Q: The target is an HNH endonuclease from Lactobacillales, and the starting design is a 63-residue minibinder.

Target: MTAQLSRQRVQILTQPVVPLALHYLNPRTIMGPAAWQKLKTTYRQKAQHHCMICGRYVPHRPGDWLELHEQYAYDFKNLIQSLTGYVAICHDCHLYIHQGLLGIQLQQGRITAARAQQIIAKGDALLKQFNLQKITYPSRQLFESPNWQLAFGGKLYSSQI

Starting design: GLEEKKKEILREMEKVKQMAKYYGESADKGGEEEDEDSGDPPDDRASEYDSLFHLLSMVEEEL

Modelled complex:
Amino acid sequence: MTAQLSRQRVQILTQPVVPLALHYLNPRTIMGPAAWQKLKTTYRQKAQHHCMICGRYVPHRPGDWLELHEQYAYDFKNLIQSLTGYVAICHDCHLYIHQGLLGIQLQQGRITAARAQQIIAKGDALLKQFNLQKITYPSRQLFESPNWQLAFGGKLYSSQI
Amino acid sequence: GLEEKKKEILREMEKVKQMAKYYGESADKGGEEEDEDSGDPPDDRASEYDSLFHLLSMVEEEL
């Protein structure tokens, strides 16, 4: 079950970039490193060390481990990012979701252009297979709004500006 | 204007890059002997880069 492709699993790749006001404010930072490490262990085990998106088997080893990724629901009308869960995913899927980080790694020479192209091609192919599209912000103003709030643990958090 | 906003974004990205460099240096410096579940490299601050780079891309398209 956990290793099989499905539309529901691949839909995780469609998540938009985190709103600018919330880029320093997330469940990982709020709960702290010890709690976050415990969640990583839990979700890697639940996934039986398979990426929850593409199904690649990733036993933890040097340079290759499953990332723990926060899942969110976005309310673009009320500007609320709500935590809905966590998933363990491979580096390729993680970088596909976080294409800004992918761009930085390429600029820094930490990843080759060929590998970056493979990551994009893999994610694009998965989305195409299930007739999915990445979610985008309607405007730069909405992405930049200081009014975004994080809903986590029954509380609303706002950025400290 | 937009050119000034671009400079501000680049400055903020440099701050995050320097923070990531300090936390990532132990992961970059040598052979990787990681314990299976507890030996992850330090956090590379992916979400902080992602949103700033996205903003930079949007601003550059408007120029």

How does the binder sit?

A: Every structure and outcome here is computed, not measured. The binder's second helix makes most of the contacts. Near its beginning, D40 and D43 form salt bridges with a basic target patch of R28, K40 and R44. Midway, D50 hydrogen-bonds to target H98, and S51 to the backbone of target V18. Further along, H54, L55, M58 and E62 meet the surface around target R140 and F143. The first helix adds support, including M13 against target I104. Each mutant is compared with the reference, meaning the best design so far, and replacements always name binder residues.

Q: What does L52F+F53D do?

A: It ranks far lower than the start. Binder L52 only grazes target L20 and H23, while F53 lies against target G100, G103 and I104. The mutant has no reliable predicted placement. A carboxylate plausibly suits that nonpolar surface poorly, but the added bulk at 52 could also matter.

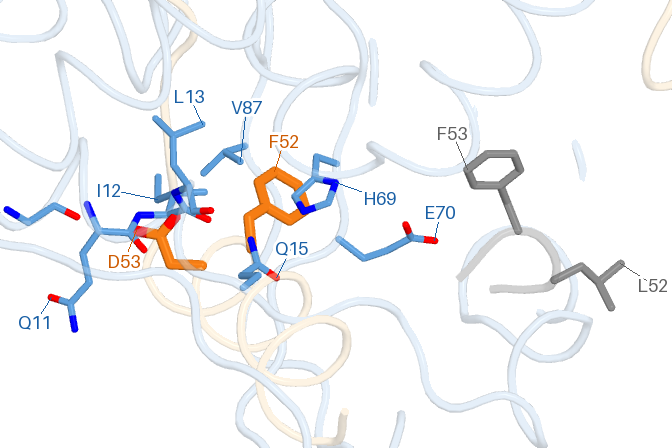
L52F+F53D laid onto the earlier pose, with old side chains gray, new ones orange and target residues, including Q11, I12 and H69, blue. Each close-up shows one of several predicted models, with close polar atoms joined by dashes; the discussion ignores those that don't recur across predictions.

Q: And P41E+D43S?

A: This mutant ranks higher and becomes the reference. In the second helix, position 41 gives up packing against target W65 and just brushes target K40. Position 43 trades a salt bridge with target R28 for a hydrogen bond to target E67, while binder D40 picks up R28. A neutral hydroxyl may suit this mixed-charge surface, though neither replacement is tested alone.

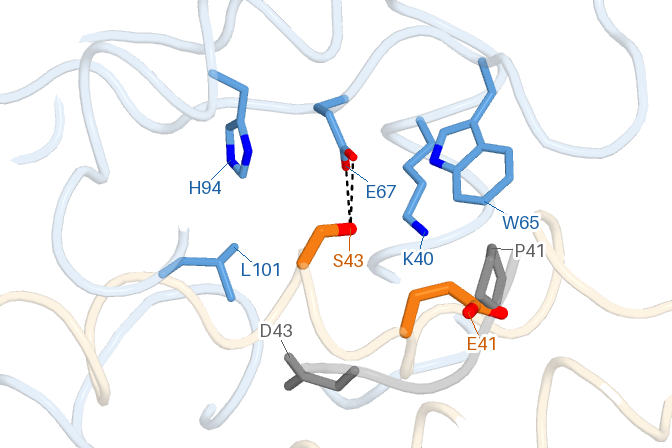
P41E+D43S with target K40, W65 and E67, the old binder laid onto the new pose.

Q: How does P42I fare?

A: The ranking hardly moves, so proline stays. Binder P42 has no steady target contact, and isoleucine only skims target L101, probably burying little surface. Nearby salt bridges rearrange without net benefit.

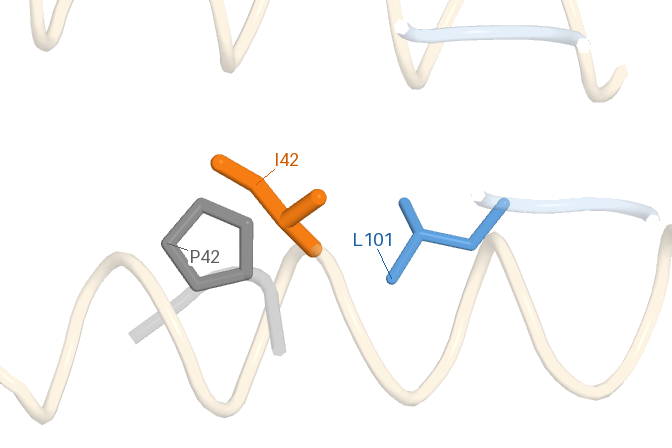
P42I beside target L101.

Q: What about G24F+F53M?

A: It ranks lower. In the first helix, F24 packs against target Q105 and R110 and makes a backbone hydrogen bond to R110, which glycine scarcely reaches. M53 keeps phenylalanine's contact with target G100, but binder L55 loses target R140. Removing the ring at 53 may outweigh the new packing, although the pair leaves that uncertain.

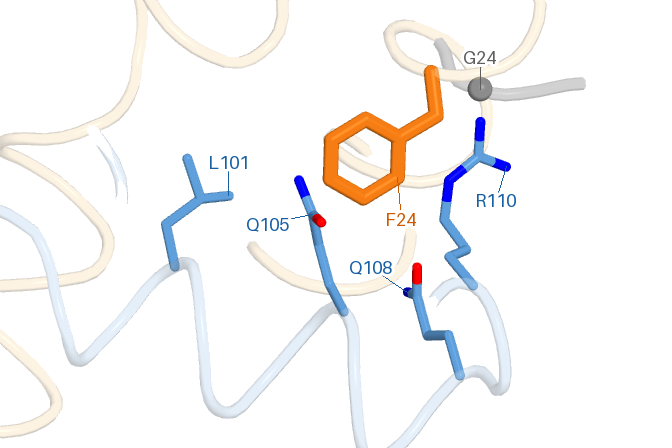
G24F with target L101, Q105, Q108 and R110.

Q: And G24F+R45L?

A: This pair comes out about level and is not kept. F24 rests on target R110. L45 removes a positive charge near target R28 but makes only a glancing contact with target Y24. The binder shifts, gaining a salt bridge from D44 to target R28 and losing the bond from S43 to target E67, so gains and losses may cancel.

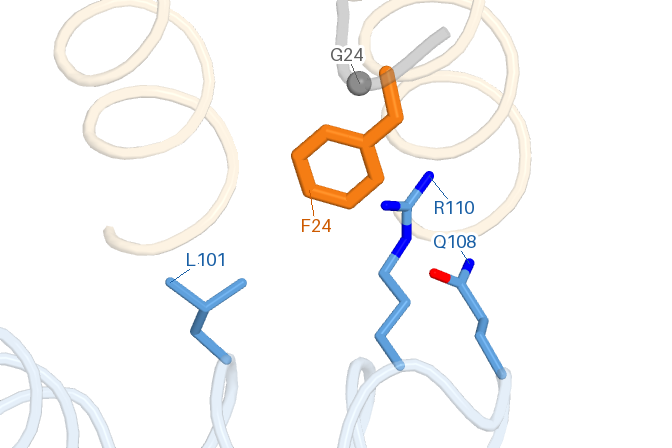
G24F with target L101, Q108 and R110.

Q: Where does K5L+K21I land?

A: Lower than the reference. Both sites are in the first helix: K5 forms a salt bridge with target E144 while lying against the like-charged R140, and K21 hardly reaches target Q108. The mutant cannot be placed with confidence, so contacts do not explain the drop.

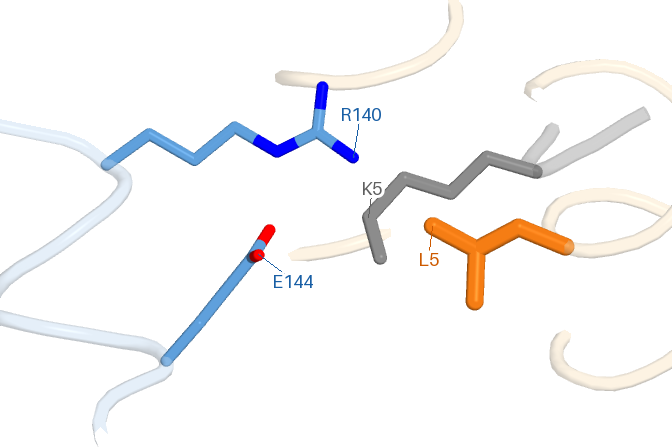
K5L with target R140 and E144.

Q: What happens with K5H+E62D?

A: It ranks far lower, with no dependable pose. In the reference, binder K5 and E62 form salt bridges with target E144 and R140 respectively. Histidine is mostly uncharged and aspartate has less reach than glutamate, so both pairings could suffer, but their shares cannot be separated.

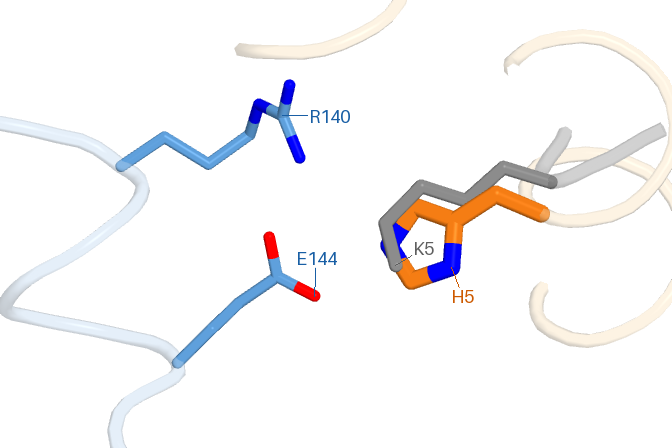
K5H laid onto the earlier pose, with target R140 and E144.

Q: How about A20I+K21I?

A: The pair ranks higher and is carried forward. Two marginal contacts in the first helix become real packing, I20 against target I104 and I21 against target Q108. Branched nonpolar side chains seem to fill the space beside this target helix. The binder also shifts, with D44 gaining bonds to target N26 and R28 as S43 loses target E67, so the benefit may not be wholly local.

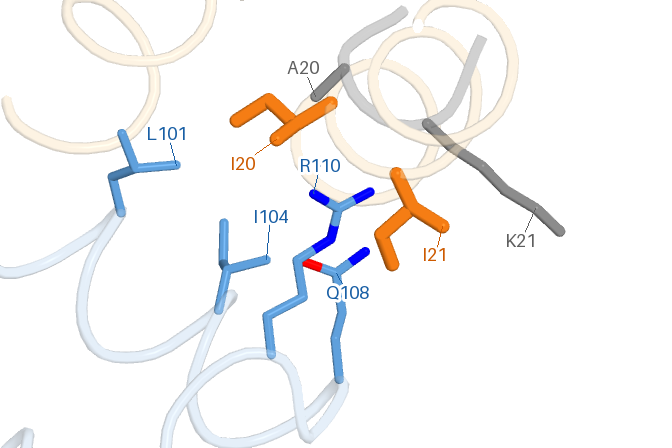
A20I+K21I with target L101, I104, Q108 and R110.

Q: What does D37E change?

A: Little in rank, and the reference stands. Binder D37 forms salt bridges with target K40 and R44, whereas the longer glutamate finds no lasting partner. Neighbouring E36 picks up target R44, which may compensate.

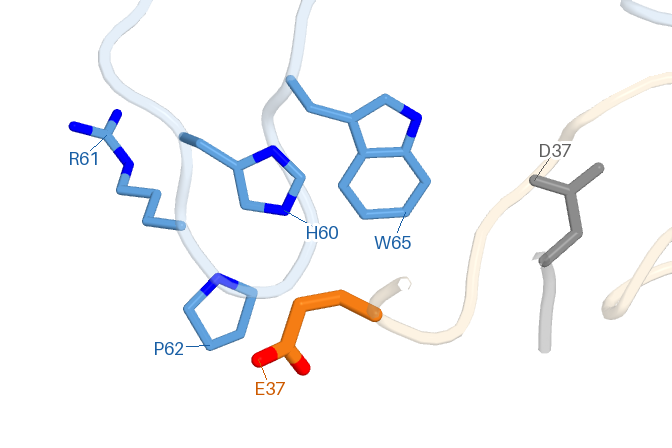
D37E with target H60, P62 and W65, the old binder laid onto the new pose.

Q: And E41R?

A: It ranks about the same and is not adopted. Binder E41 only brushes target H94. Arginine packs against target R28, but this brings two positive charges together, perhaps offsetting the added contact. Binder D44 also loses its hydrogen bond to target N26.

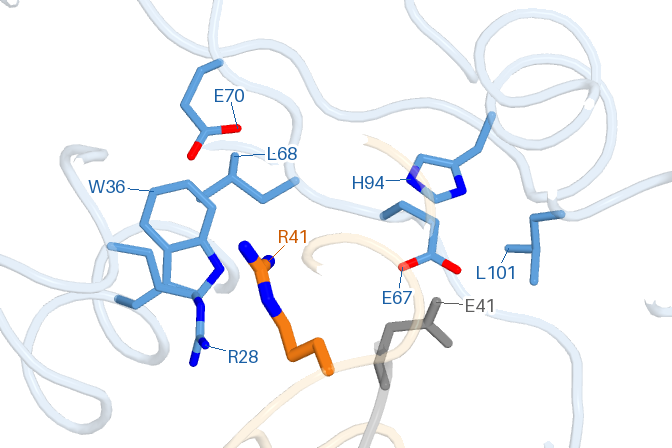
E41R with target residues including R28, E67 and H94.

Q: How does D35A+E48I compare?

A: It roughly ties with the reference, which stays. Alanine removes only a faint contact with target K40. I48 packs against target H23 and Y24 as glutamate does, but cannot hydrogen-bond to Y24. That bond may be dispensable, or offset by new ones such as binder S51 to target H23.

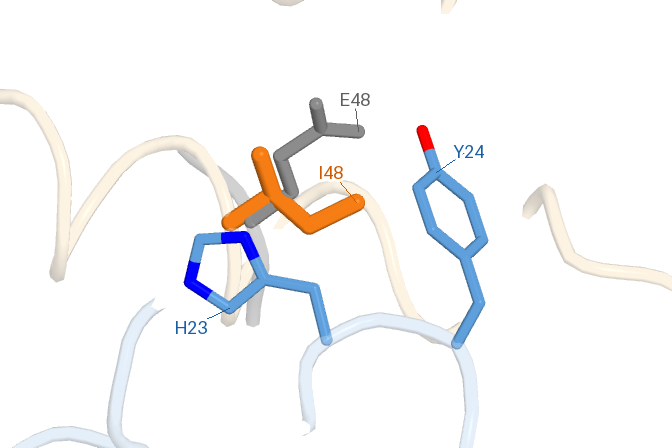
E48I with target H23 and Y24.

Q: What about D37E+L55P?

A: This mutant ranks far lower, and its placement is uncertain. D37E alone makes little difference, which points to L55P. Binder L55 nestles against target R140, F143 and E144. Proline would shrink that contact and, lacking a backbone amide hydrogen, probably disrupt this stretch of the second helix.

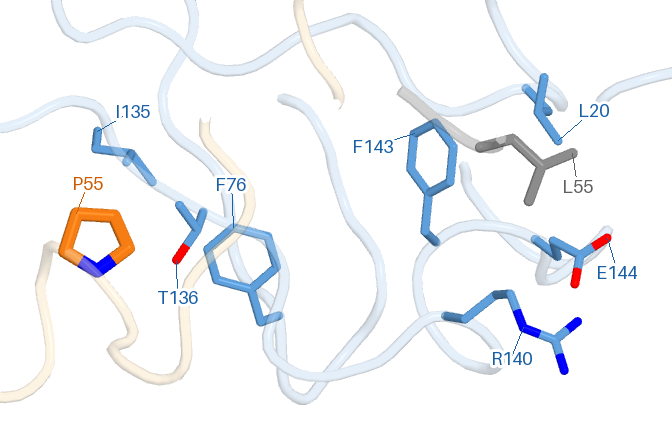
L55P laid onto the earlier pose, with target L20, R140, F143 and E144.

Q: And G24F+E34D?

A: It ranks higher, making a new reference. Glycine offers a backbone hydrogen bond to target R110, whereas F24 spreads across target L101, Q105 and R110. Position 34 goes from grazing target H60 to a backbone hydrogen bond with it. With I20 and I21 present, the ring may seat better than in earlier mutants, though E34D could share the credit.

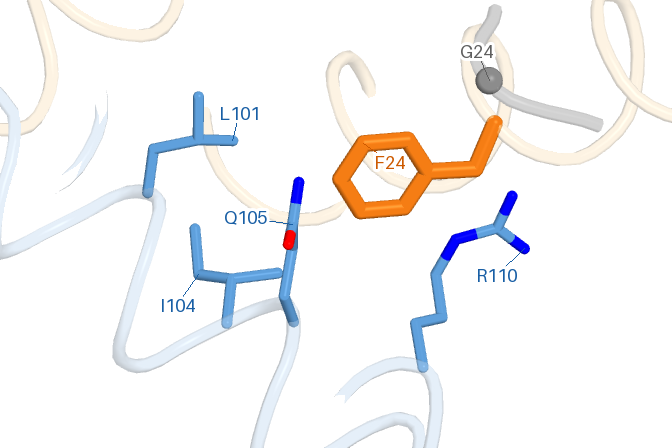
G24F with target L101, I104, Q105 and R110.

Q: What comes of E41K+L52F?

A: A far lower ranking. Binder E41 and L52 lightly touch target R28 and L20 respectively; K41 packs against target W65, and F52 against target L20 and H23. Yet the binder shifts, pulling K17 off target I104 and Q107, and F24 off target L101. Both mutants containing L52F fall steeply, suggesting that the ring is too bulky here, although it is never tested alone.

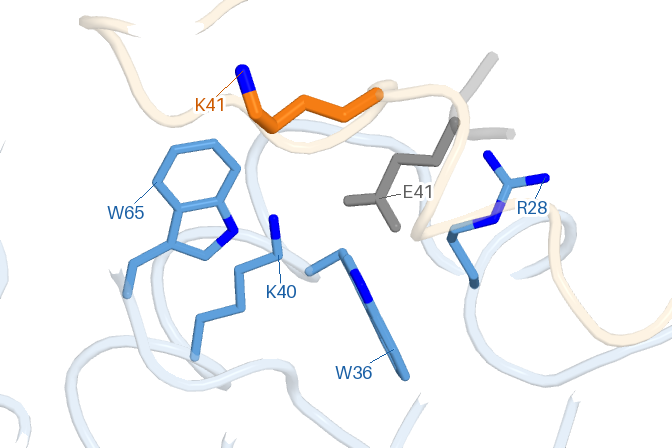
E41K with target R28, W36, K40 and W65.

Q: How does P42I do on this reference?

A: It ranks far higher and is kept. Where proline has no steady contact, I42 now packs against target L101, and binder I20 joins it there. This comes despite a lost hydrogen bond from E48 to target Y24, and binder acids approaching target E67 and E70. The same replacement is neutral on the earlier reference, so its value probably depends on completing a nonpolar cluster with I20 and F24.

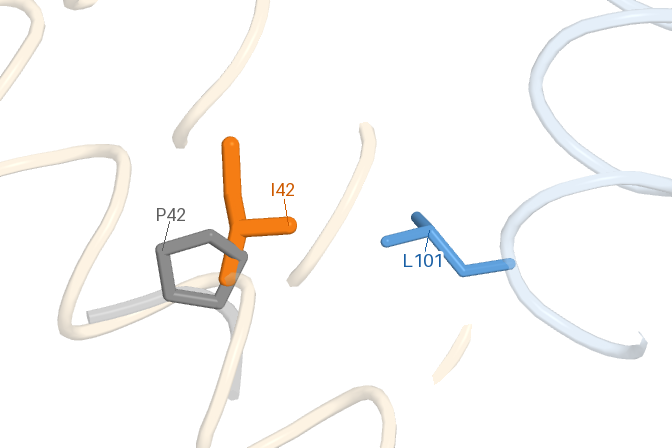
P42I beside target L101.

Q: And K5A+E41M?

A: The rank is essentially unchanged, and so is the reference. A5 loses the salt bridge to target E144 but also removes a like charge beside target R140. M41 gives up a salt bridge and most contact with target R28. Neither bridge appears essential in this setting.

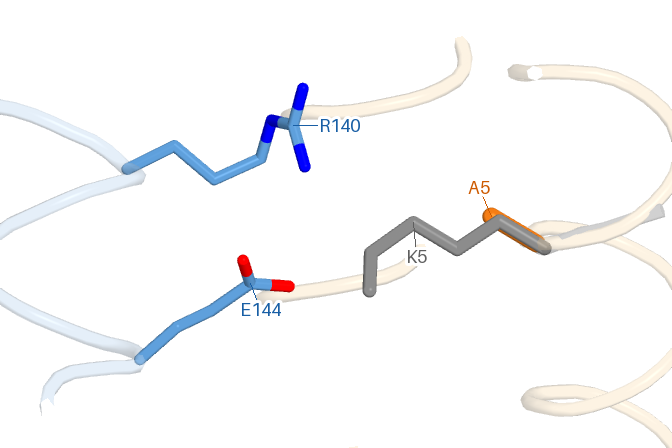
K5A with target R140 and E144.

Q: What does F24L+D35A give?

A: About the same rank, so neither replacement is retained. L24 keeps target R110 but not L101 or Q105, and A35 loses a hydrogen bond to the backbone of target G63. Binder I20 also leaves target L101. The contacts do not explain why these losses cost so little.

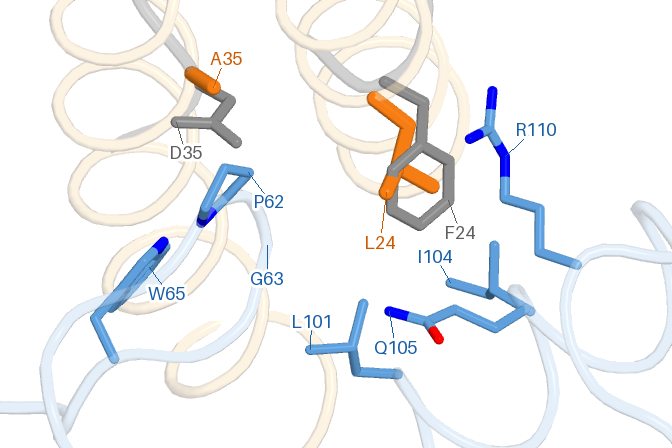
F24L+D35A with target residues including G63, W65, L101 and R110.

Q: Which design ranks highest overall?

A: The one carrying A20I+K21I+G24F+E34D+P41E+P42I+D43S. It ranks far higher than the start, and its interface is confidently predicted.

Final design: GLEEKKKEILREMEKVKQMIIYYFESADKGGEEDDEDSGDEISDRASEYDSLFHLLSMVEEEL

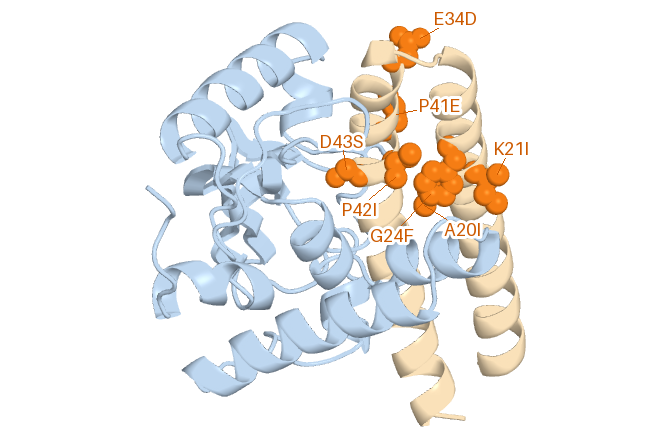
The final complex, with the target pale blue, the binder pale orange and side chains that differ from the start as orange spheres.

Q: So what does this target want from a binder?

A: The predictions favor nonpolar packing along the target helix bearing L101, I104 and Q108: isoleucine at binder positions 20, 21 and 42, and phenylalanine at 24, where leucine also appears tolerable. I42 has the clearest individual support, but only once the other retained replacements are present.

They also favor acidic binder residues at 36, 40 and 44 facing target R28, K40 and R44, with a small polar serine at 43. Binder D50 and S51 supply hydrogen bonds, while H54, L55, M58 and E62 cover target R140 and F143, though most of these roles rest on modelled contacts alone. Binder positions 35, 37, 41 and 48 accept some variation.

The predictions argue against proline at 55 and, less certainly because the replacements come in pairs, against phenylalanine at 52, replacing F53, or combining K5H with E62D.